Redesigning a minibinder against a Clostridium phage head-tail adaptor

The target is a putative phage head-tail adaptor from Clostridium.

Target sequence: MALYTINPGEFKHFIQIGKYIYQGKDDDNIPVEKFEIKLKAKAQIINVSGKEIALNEGKANVVNKRFIIRYPRHIDICTDDVIIYNNKNYNITYPSDIKEQHKYLEIVAELIE

Starting binder sequence: QDEAFAAFLRESIEKFRRAIARGKPSARGYLRYVARQAYRMSQRYGLDSEEVRELIRELKRLLRETQ

Here is the predicted structure of the unmutated complex.
């Protein structure tokens, strides 16, 4: 069996993809940020096996997920973007156009909380 | 490099604890900001000494506990 199968019927998990924008500091010099949404999407979600991300060997408690969405038109998803799913933040490791067909975008991301 | 980054993480955790003790609503957002920076620095520059990894685990634990 392949590592995973793209199943559009499983595109049912609501996620937000966007970027935190610096808003200055509060009166205790603590940075304040606002999340600016680039895209709301429904995703298929697959947990990433350790075999696919060997560079995480020293991070025993790392939780990684693979988010698969329909390829977004006119929106560029970058490695400095963040995914919010179930009120948790995921840092994007890399986005990838599956088979370069502009049909599905695969996003590997690490849970930050 | 690793020492300076570890110092930044230690200072950030301490700043977070003070902000929580003072009831600052910005405290969790700050800790999340630090965790994002730590992830990016570790990934980009290979800053992943045992102390840095331990500090990142502590950051994530604090984020879970303050949700």

Every structure and every verdict on binding here comes from computation, and none has been measured.

With R32I/Y33R, on the binder's second helix, predicted binding comes out weaker than for the starting design, which stays the incumbent. Originally R32 rests against target N89 and Y33 against target E33. The candidate cannot be placed on the target with confidence, so there are no new contacts to read and no way to divide the blame.

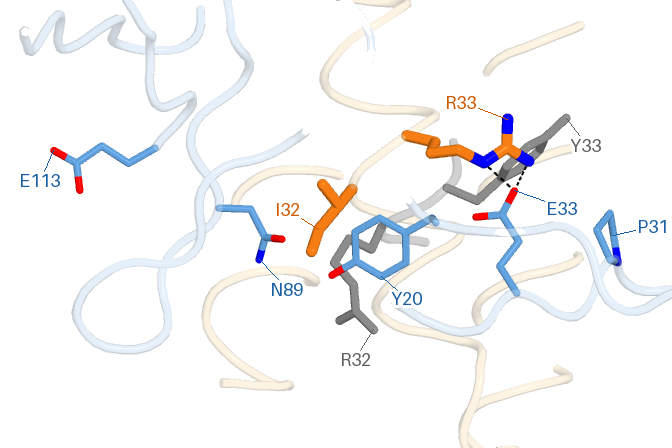
R32I and Y33R with target Y20, P31, E33, N89 and E113, showing old side chains in gray, new ones in orange and target residues in blue. Each close-up shows one of several predicted models, with close polar atoms joined by dashes; the text counts only contacts that most of the models share.

For Y30F/R40M/R53K, the predicted affinity holds steady, and the incumbent is kept. On helix 2, F30 covers target I30 and P31 as the tyrosine does, so the hydroxyl looks dispensable. M40 gives up the arginine's packing and its hydrogen bond to the backbone of target D80, at no evident net cost. Position 53, on helix 3, has no lasting contact with either side chain.

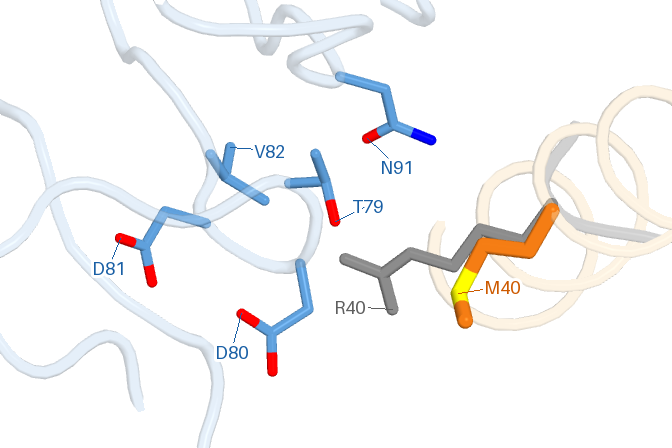
R40M beside target T79, D80, D81, V82 and N91.

Under R32F/Y39F, the modelled interface becomes neither stronger nor weaker, and neither swap is carried forward. F32 spreads from target N89 onto Y20 and I112. Further along helix 2, F39 still lies against target N91 and E110, but trades I112 for I92 and has no hydroxyl to bond with T93. Binder K24 also loses its salt bridge to target D27. Gains and losses may simply cancel.

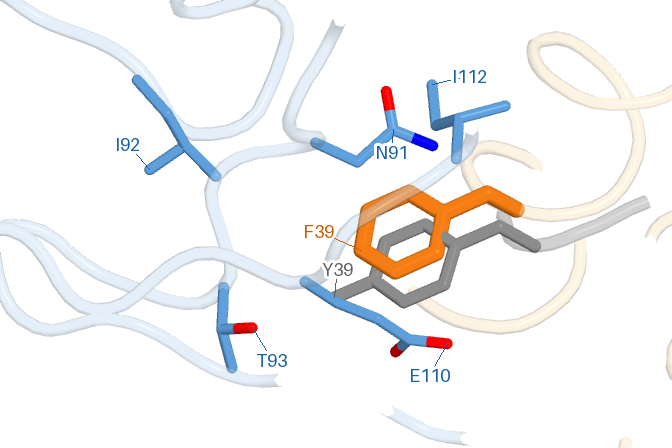
Y39F among target N91, I92, T93, E110 and I112.

The Y30V/Q67R candidate is predicted to bind more loosely than the incumbent and is set aside. Y30 lies across target I30 and P31, whereas the C-terminal Q67 only grazes target K88 and E113. Since phenylalanine is tolerated at 30, I suspect the missing ring, but this candidate yields no reliable complex in which to check that.

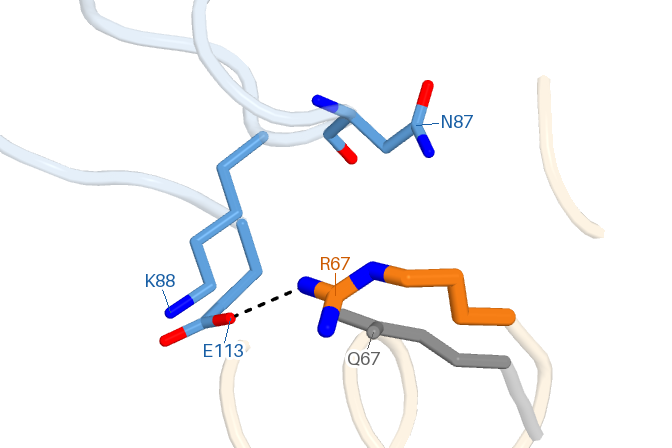
Q67R near target N87, K88 and E113.

Y39Q/K60Q raises the computed affinity greatly and becomes the incumbent. Q39 gives up the tyrosine's hydrogen bond to target T93 but bonds to N91, E110 and the L111 backbone, while still touching I112. On helix 3, Q60 loses the lysine's salt bridge to target E110, keeps the bond to the L111 backbone, adds one to the I112 backbone and leans on E113.

Helix 2 gains other hydrogen bonds too: a backbone-mediated one between binder R36 and target N91, one from Q43 to target T93, and one from R44 to the backbone of target T79. An amide both donates and accepts hydrogen bonds, which plausibly suits these polar strands, though the two glutamines have to share the credit.

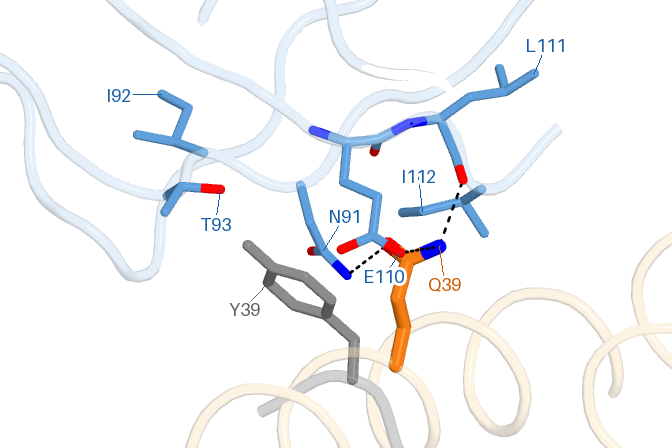
Y39Q with target N91, T93, E110, L111 and I112.

The modelling suggests that K24R/Q43L/R64A severely hinders recognition of the target. In the loop after helix 1, R24 keeps the lysine's salt bridge to target D28 but not the one to D27. L43 cannot hydrogen-bond to target T93, and A64, on helix 3, abandons the salt bridge to target E113. Binder Q39 and R44 lose hydrogen bonds as well. The combined loss of polar pairings probably explains the drop.

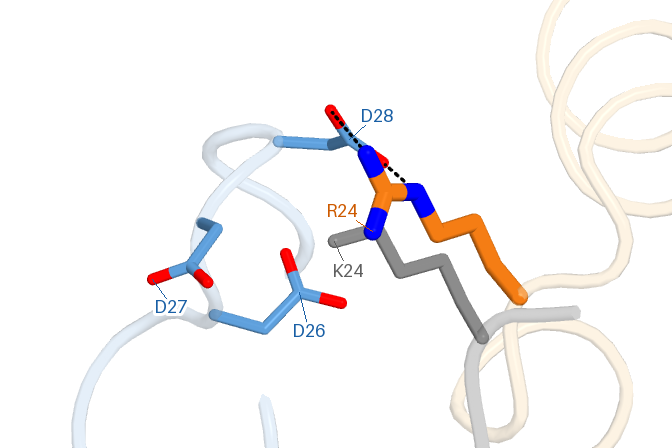
K24R beside target D26, D27 and D28.

With Q39F/R40I, binding is expected to be weaker than the incumbent's. F39 still touches target E110 and I112 but makes none of the glutamine's hydrogen bonds. R40, which in this incumbent bonds to target N91 and the backbones of D80 and D81, gives way to an isoleucine that hardly reaches N91. Binder R36, Q43 and R44 also lose polar contacts, so hydrophobic bulk seems a poor substitute for this network.

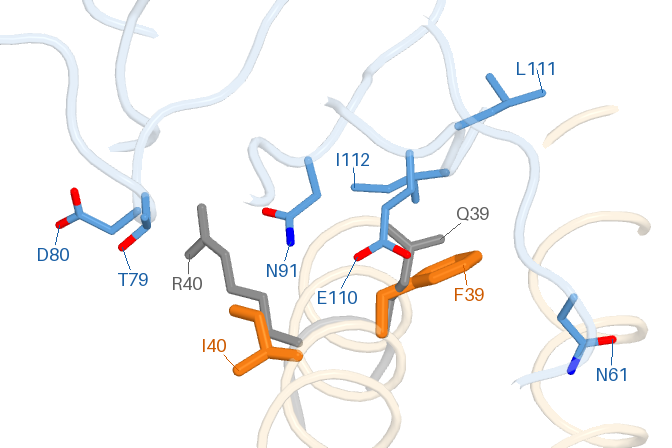
Q39F and R40I with target D80, N91, E110, L111 and I112.

For R32T/R57P, the predicted affinity declines steeply. T32 loses the arginine's hydrogen bond and packing with target Y20. P57 touches target A60, where the arginine bonds to the backbone of target K59, and binder Q39 and Q43 lose their bonds to target E110 and T93. Proline lacks a backbone NH and may distort helix 3, but that effect cannot be separated from the shortening at 32.

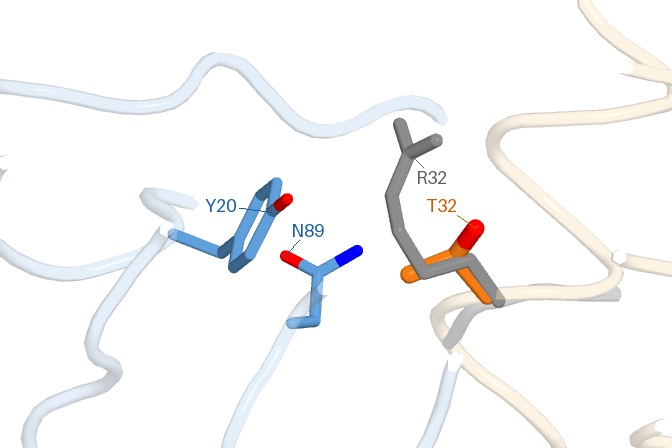
R32T next to target Y20 and N89.

Under R22N/R53V/Q60W, the computed interface becomes much weaker. On helix 1, N22 reduces a salt bridge with target D28 to a hydrogen bond. W60 stays against target E113 but forfeits the bonds to the L111 and I112 backbones. V53 removes a positive charge close to target K59, and binder R57 gains a bond to the backbone of target N61. Both ought to help, yet the losses apparently dominate.

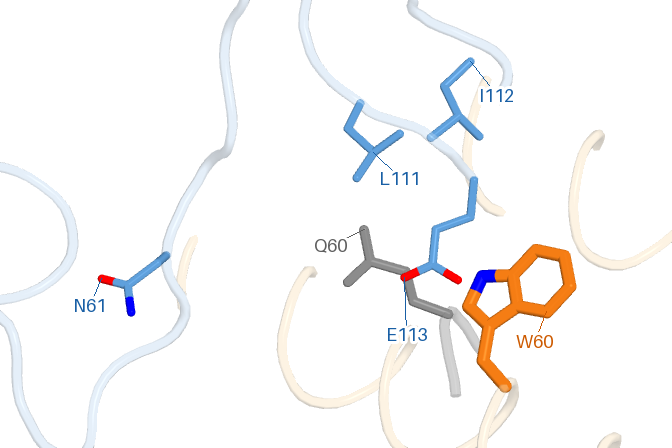
Q60W with target N61, L111, I112 and E113.

The Q39F/R40F/D48G candidate is modelled as a far looser binder than the incumbent. F39 retains only the contact with target I112, F40 lets go of target D80, D81 and N91, and G48, in the loop after helix 2, drops a salt bridge to target K59. As with Q39F/R40I, binder R36, Q43 and R44 lose polar contacts, which suggests that the bonds along this helix depend on one another.

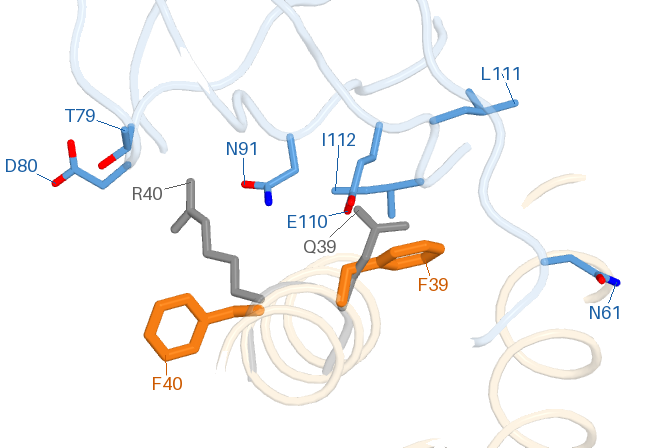
Q39F and R40F with target T79, D80, N91, E110 and I112.

Y33F/R36V lowers the predicted affinity sharply. F33 sits against target E33 as the tyrosine does. V36 keeps the backbone hydrogen bond with target N91 and the contact with I112, but loses the arginine's salt bridge to target E33 and its packing against Y20. Binder K15 and Q39 also slip off target I30 and I112, respectively. The contacts point to position 36, where arginine offers both reach and charge, although the pair does not isolate it.

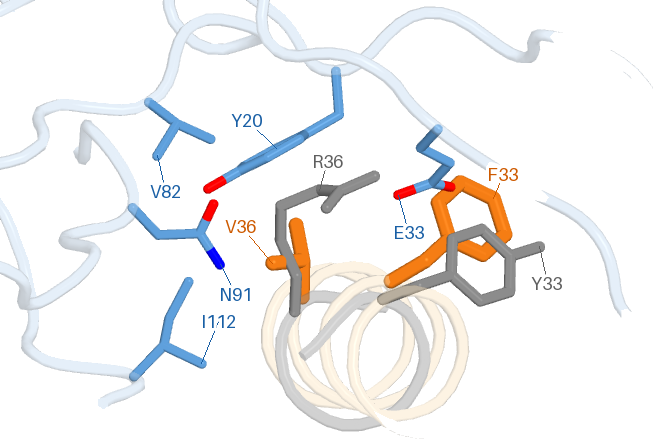
Y33F and R36V with target Y20, E33, V82, N91 and I112.

The calculation suggests that A19L/A35I/Q43R enhances recognition, and this candidate becomes the incumbent. Both alanines scarcely reach the target, whereas L19, on helix 1, settles onto target D28 and I30, and I35, on helix 2, onto target I112. R43 stays against target T93, exchanging the hydrogen bond there for a salt bridge to E110. Meanwhile binder Y33 takes over target P31 from Y30, and R32 leaves target Y20. Filling the gaps and pairing the charge could each contribute.

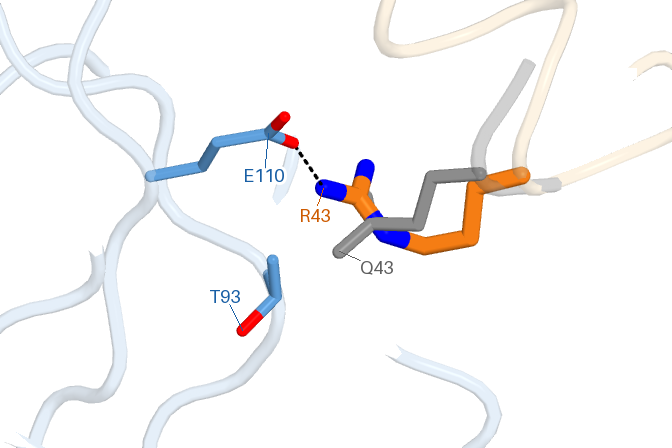
Q43R with target T93 and E110.

With R32L/R40Q, predicted binding comes out about equal to that of the incumbent, which stays. L32 adds target Y20 and I112 to the arginine's contact with N89. Q40 keeps the hydrogen bond to target N91 but releases D80. Either the extra packing offsets that loss, or neither change matters much here.

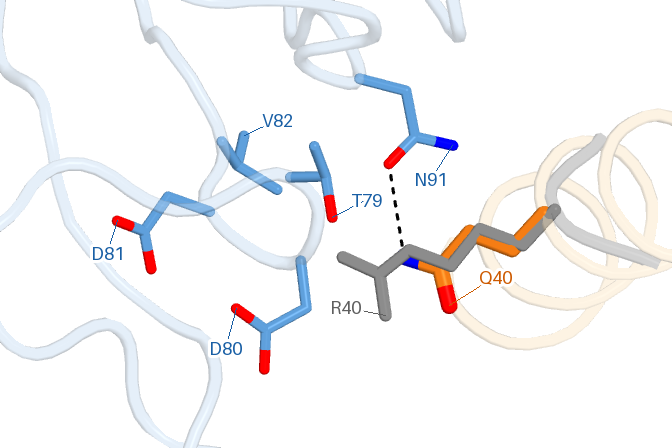
R40Q beside target T79, D80, D81, V82 and N91.

For L19Y/Y33R, the computed affinity falls a long way. In the incumbent, L19 lies on target D28 and I30, and Y33 on target P31 and E33. No trustworthy placement emerges for the candidate, so its contacts cannot explain the result. R32I/Y33R behaves likewise, which casts suspicion on arginine at binder position 33, however inviting the nearby glutamate looks.

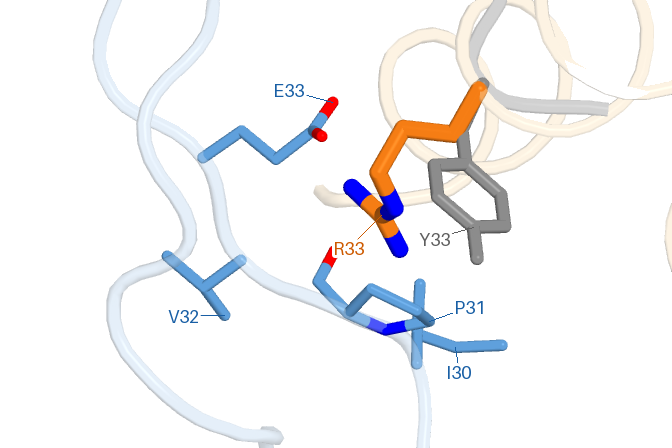
Y33R, overlaid on the incumbent's pose, with target I30, P31, V32 and E33.

Under S26I/I35V/R40K, the interface is predicted to become much weaker. In the first loop, I26 loses the serine's hydrogen bond to target D26 and finds no steady partner. V35 still touches target I112, and K40 replaces the arginine's hydrogen bonds with a salt bridge to target D80 and packing against N91. Although binder Y30 and R32 recover earlier contacts, K15 and L19 come away from target I30, so a loosened helix 1 may be part of the cost.

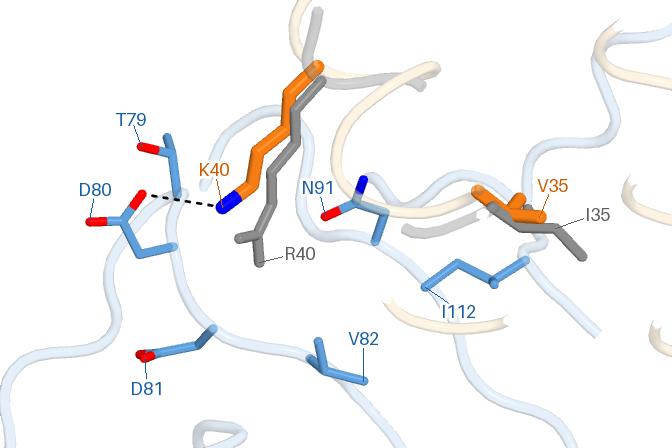
I35V and R40K with target D80, D81, V82, N91 and I112.

The F5L/S26R candidate is expected to bind more tightly than the incumbent and replaces it. R26 turns the hydrogen bond with target D26 into a salt bridge and lays its long chain over I30 and V32. Binder R32 now reaches target I112 and the E113 backbone, while K15 loses its packing with target I30 and Q39 its bond to target E110. Position 5, on helix 1, has no steady contact before or after, so R26 is the likelier contributor, though an effect of L5 on the fold remains possible.

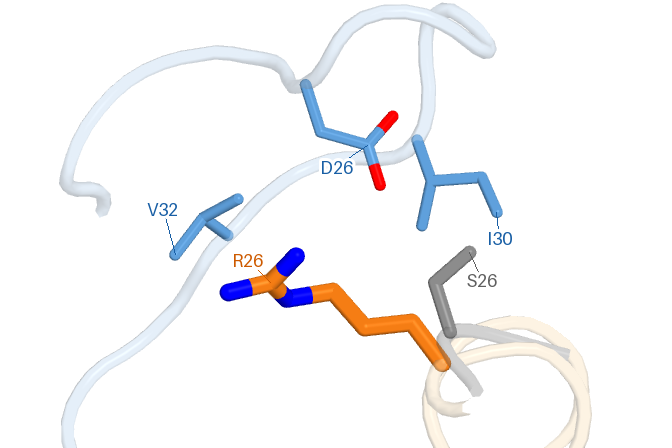
S26R with target D26, I30 and V32.

In the model, R22G/R43I hinders recognition of the target. G22 loses the salt bridge to target D28, and I43 loses the one to target E110, only brushing that residue and T93. Binder Q39 regains its bond to E110, evidently without making up the difference. The missing charge pairs are the simplest explanation, and glycine may also destabilize helix 1.

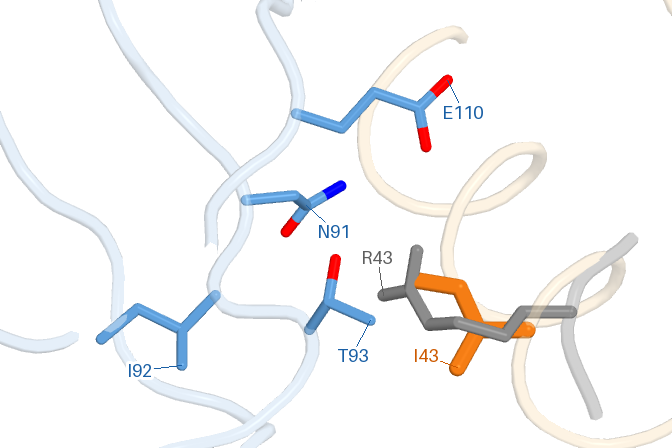
R43I near target N91, I92, T93 and E110.

With R32A/R40Q/R57A, computed binding comes out far weaker than the incumbent's. A32 all but leaves target I112 and E113, A57 withdraws from target N61, and Q40 holds target N91 but not D80. Binder Q60 and R64 lose their packing against target E113, and new hydrogen bonds from R26 and Q39 do not compensate. Because R40Q is tolerated alongside R32L, I suspect the alanines more.

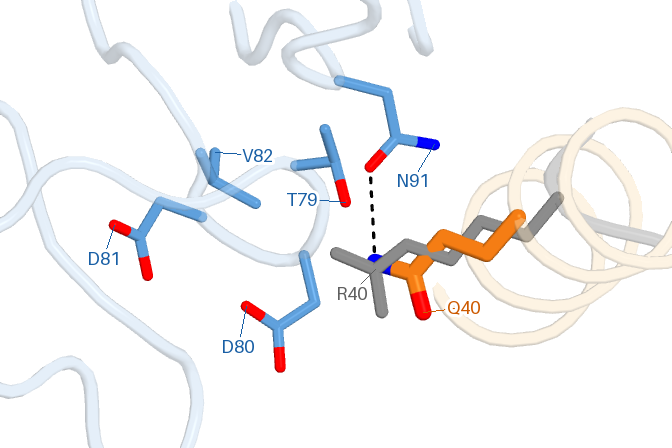
R40Q with target T79, D80, D81, V82 and N91.

R26M/Y33F/Q39M decreases the predicted affinity, and the incumbent stands. M26 keeps target I30 but loses V32 and the D26 salt bridge. F33 preserves the contacts with target P31 and E33. M39 lies against target E110 and I112 without the glutamine's hydrogen bonds, and binder R36 and R40 lose theirs to target N91. Despite new salt bridges from R40 and R43 to target D80, the methionines seem to supply length without the polar ends these sites favor.

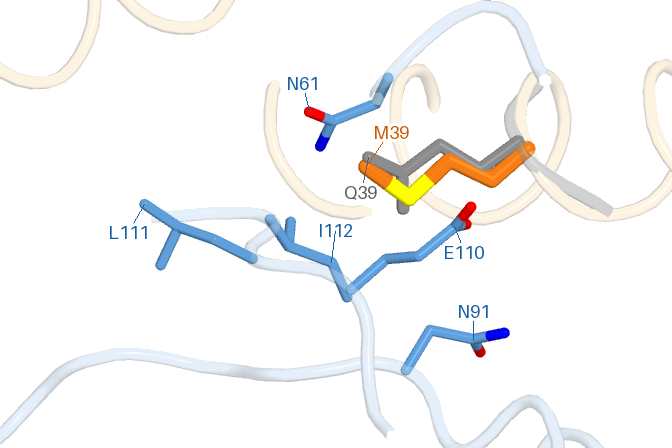
Q39M among target N61, N91, E110, L111 and I112.

The best design overall carries F5L/A19L/S26R/A35I/Y39Q/Q43R/K60Q. Its interface is modelled with confidence, and it is predicted to bind far better than the start.

Final binder sequence: QDEALAAFLRESIEKFRRLIARGKPRARGYLRYVIRQAQRMSRRYGLDSEEVRELIRELQRLLRETQ

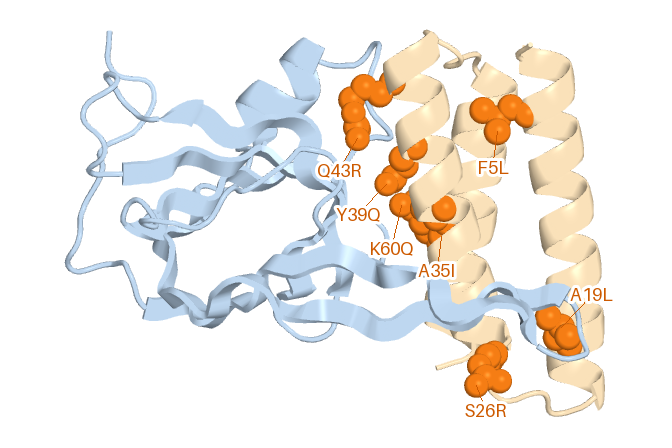
The whole final complex, with the target in pale blue, the binder in pale orange and the side chains that differ from the start as orange spheres.

The predictions favor a binder that meets this target's strands with hydrogen bonds and its acidic residues with long, basic side chains. Glutamines at binder positions 39 and 60, which together give the largest step forward, engage target N91 and the backbones of L111 and I112. Around them, binder R22 and K24 pair with target D28, R26 with target D26, R36 with target E33, R43 with target E110, and R64 with target E113. Hydrophobic contact is favored in specific places: leucine at 19 and an aromatic ring at 30 over target I30, a ring at 33 against target P31 and E33, and isoleucine at 35 on target I112.

Binder positions 32 and 40 look more forgiving. Candidates with phenylalanine or leucine at 32 hold level, while those with isoleucine, threonine or alanine there fall, and methionine or glutamine at 40 can be tolerated. Since every candidate combines swaps, all of these single-position preferences are inferences. With that caution, the predictions argue against hydrophobic replacements for the polar residues at 26, 39, 43 and 60, arginine at 33, losing the ring at 30, proline within helix 3, and cutting back the arginines at 22, 36, 57 and 64.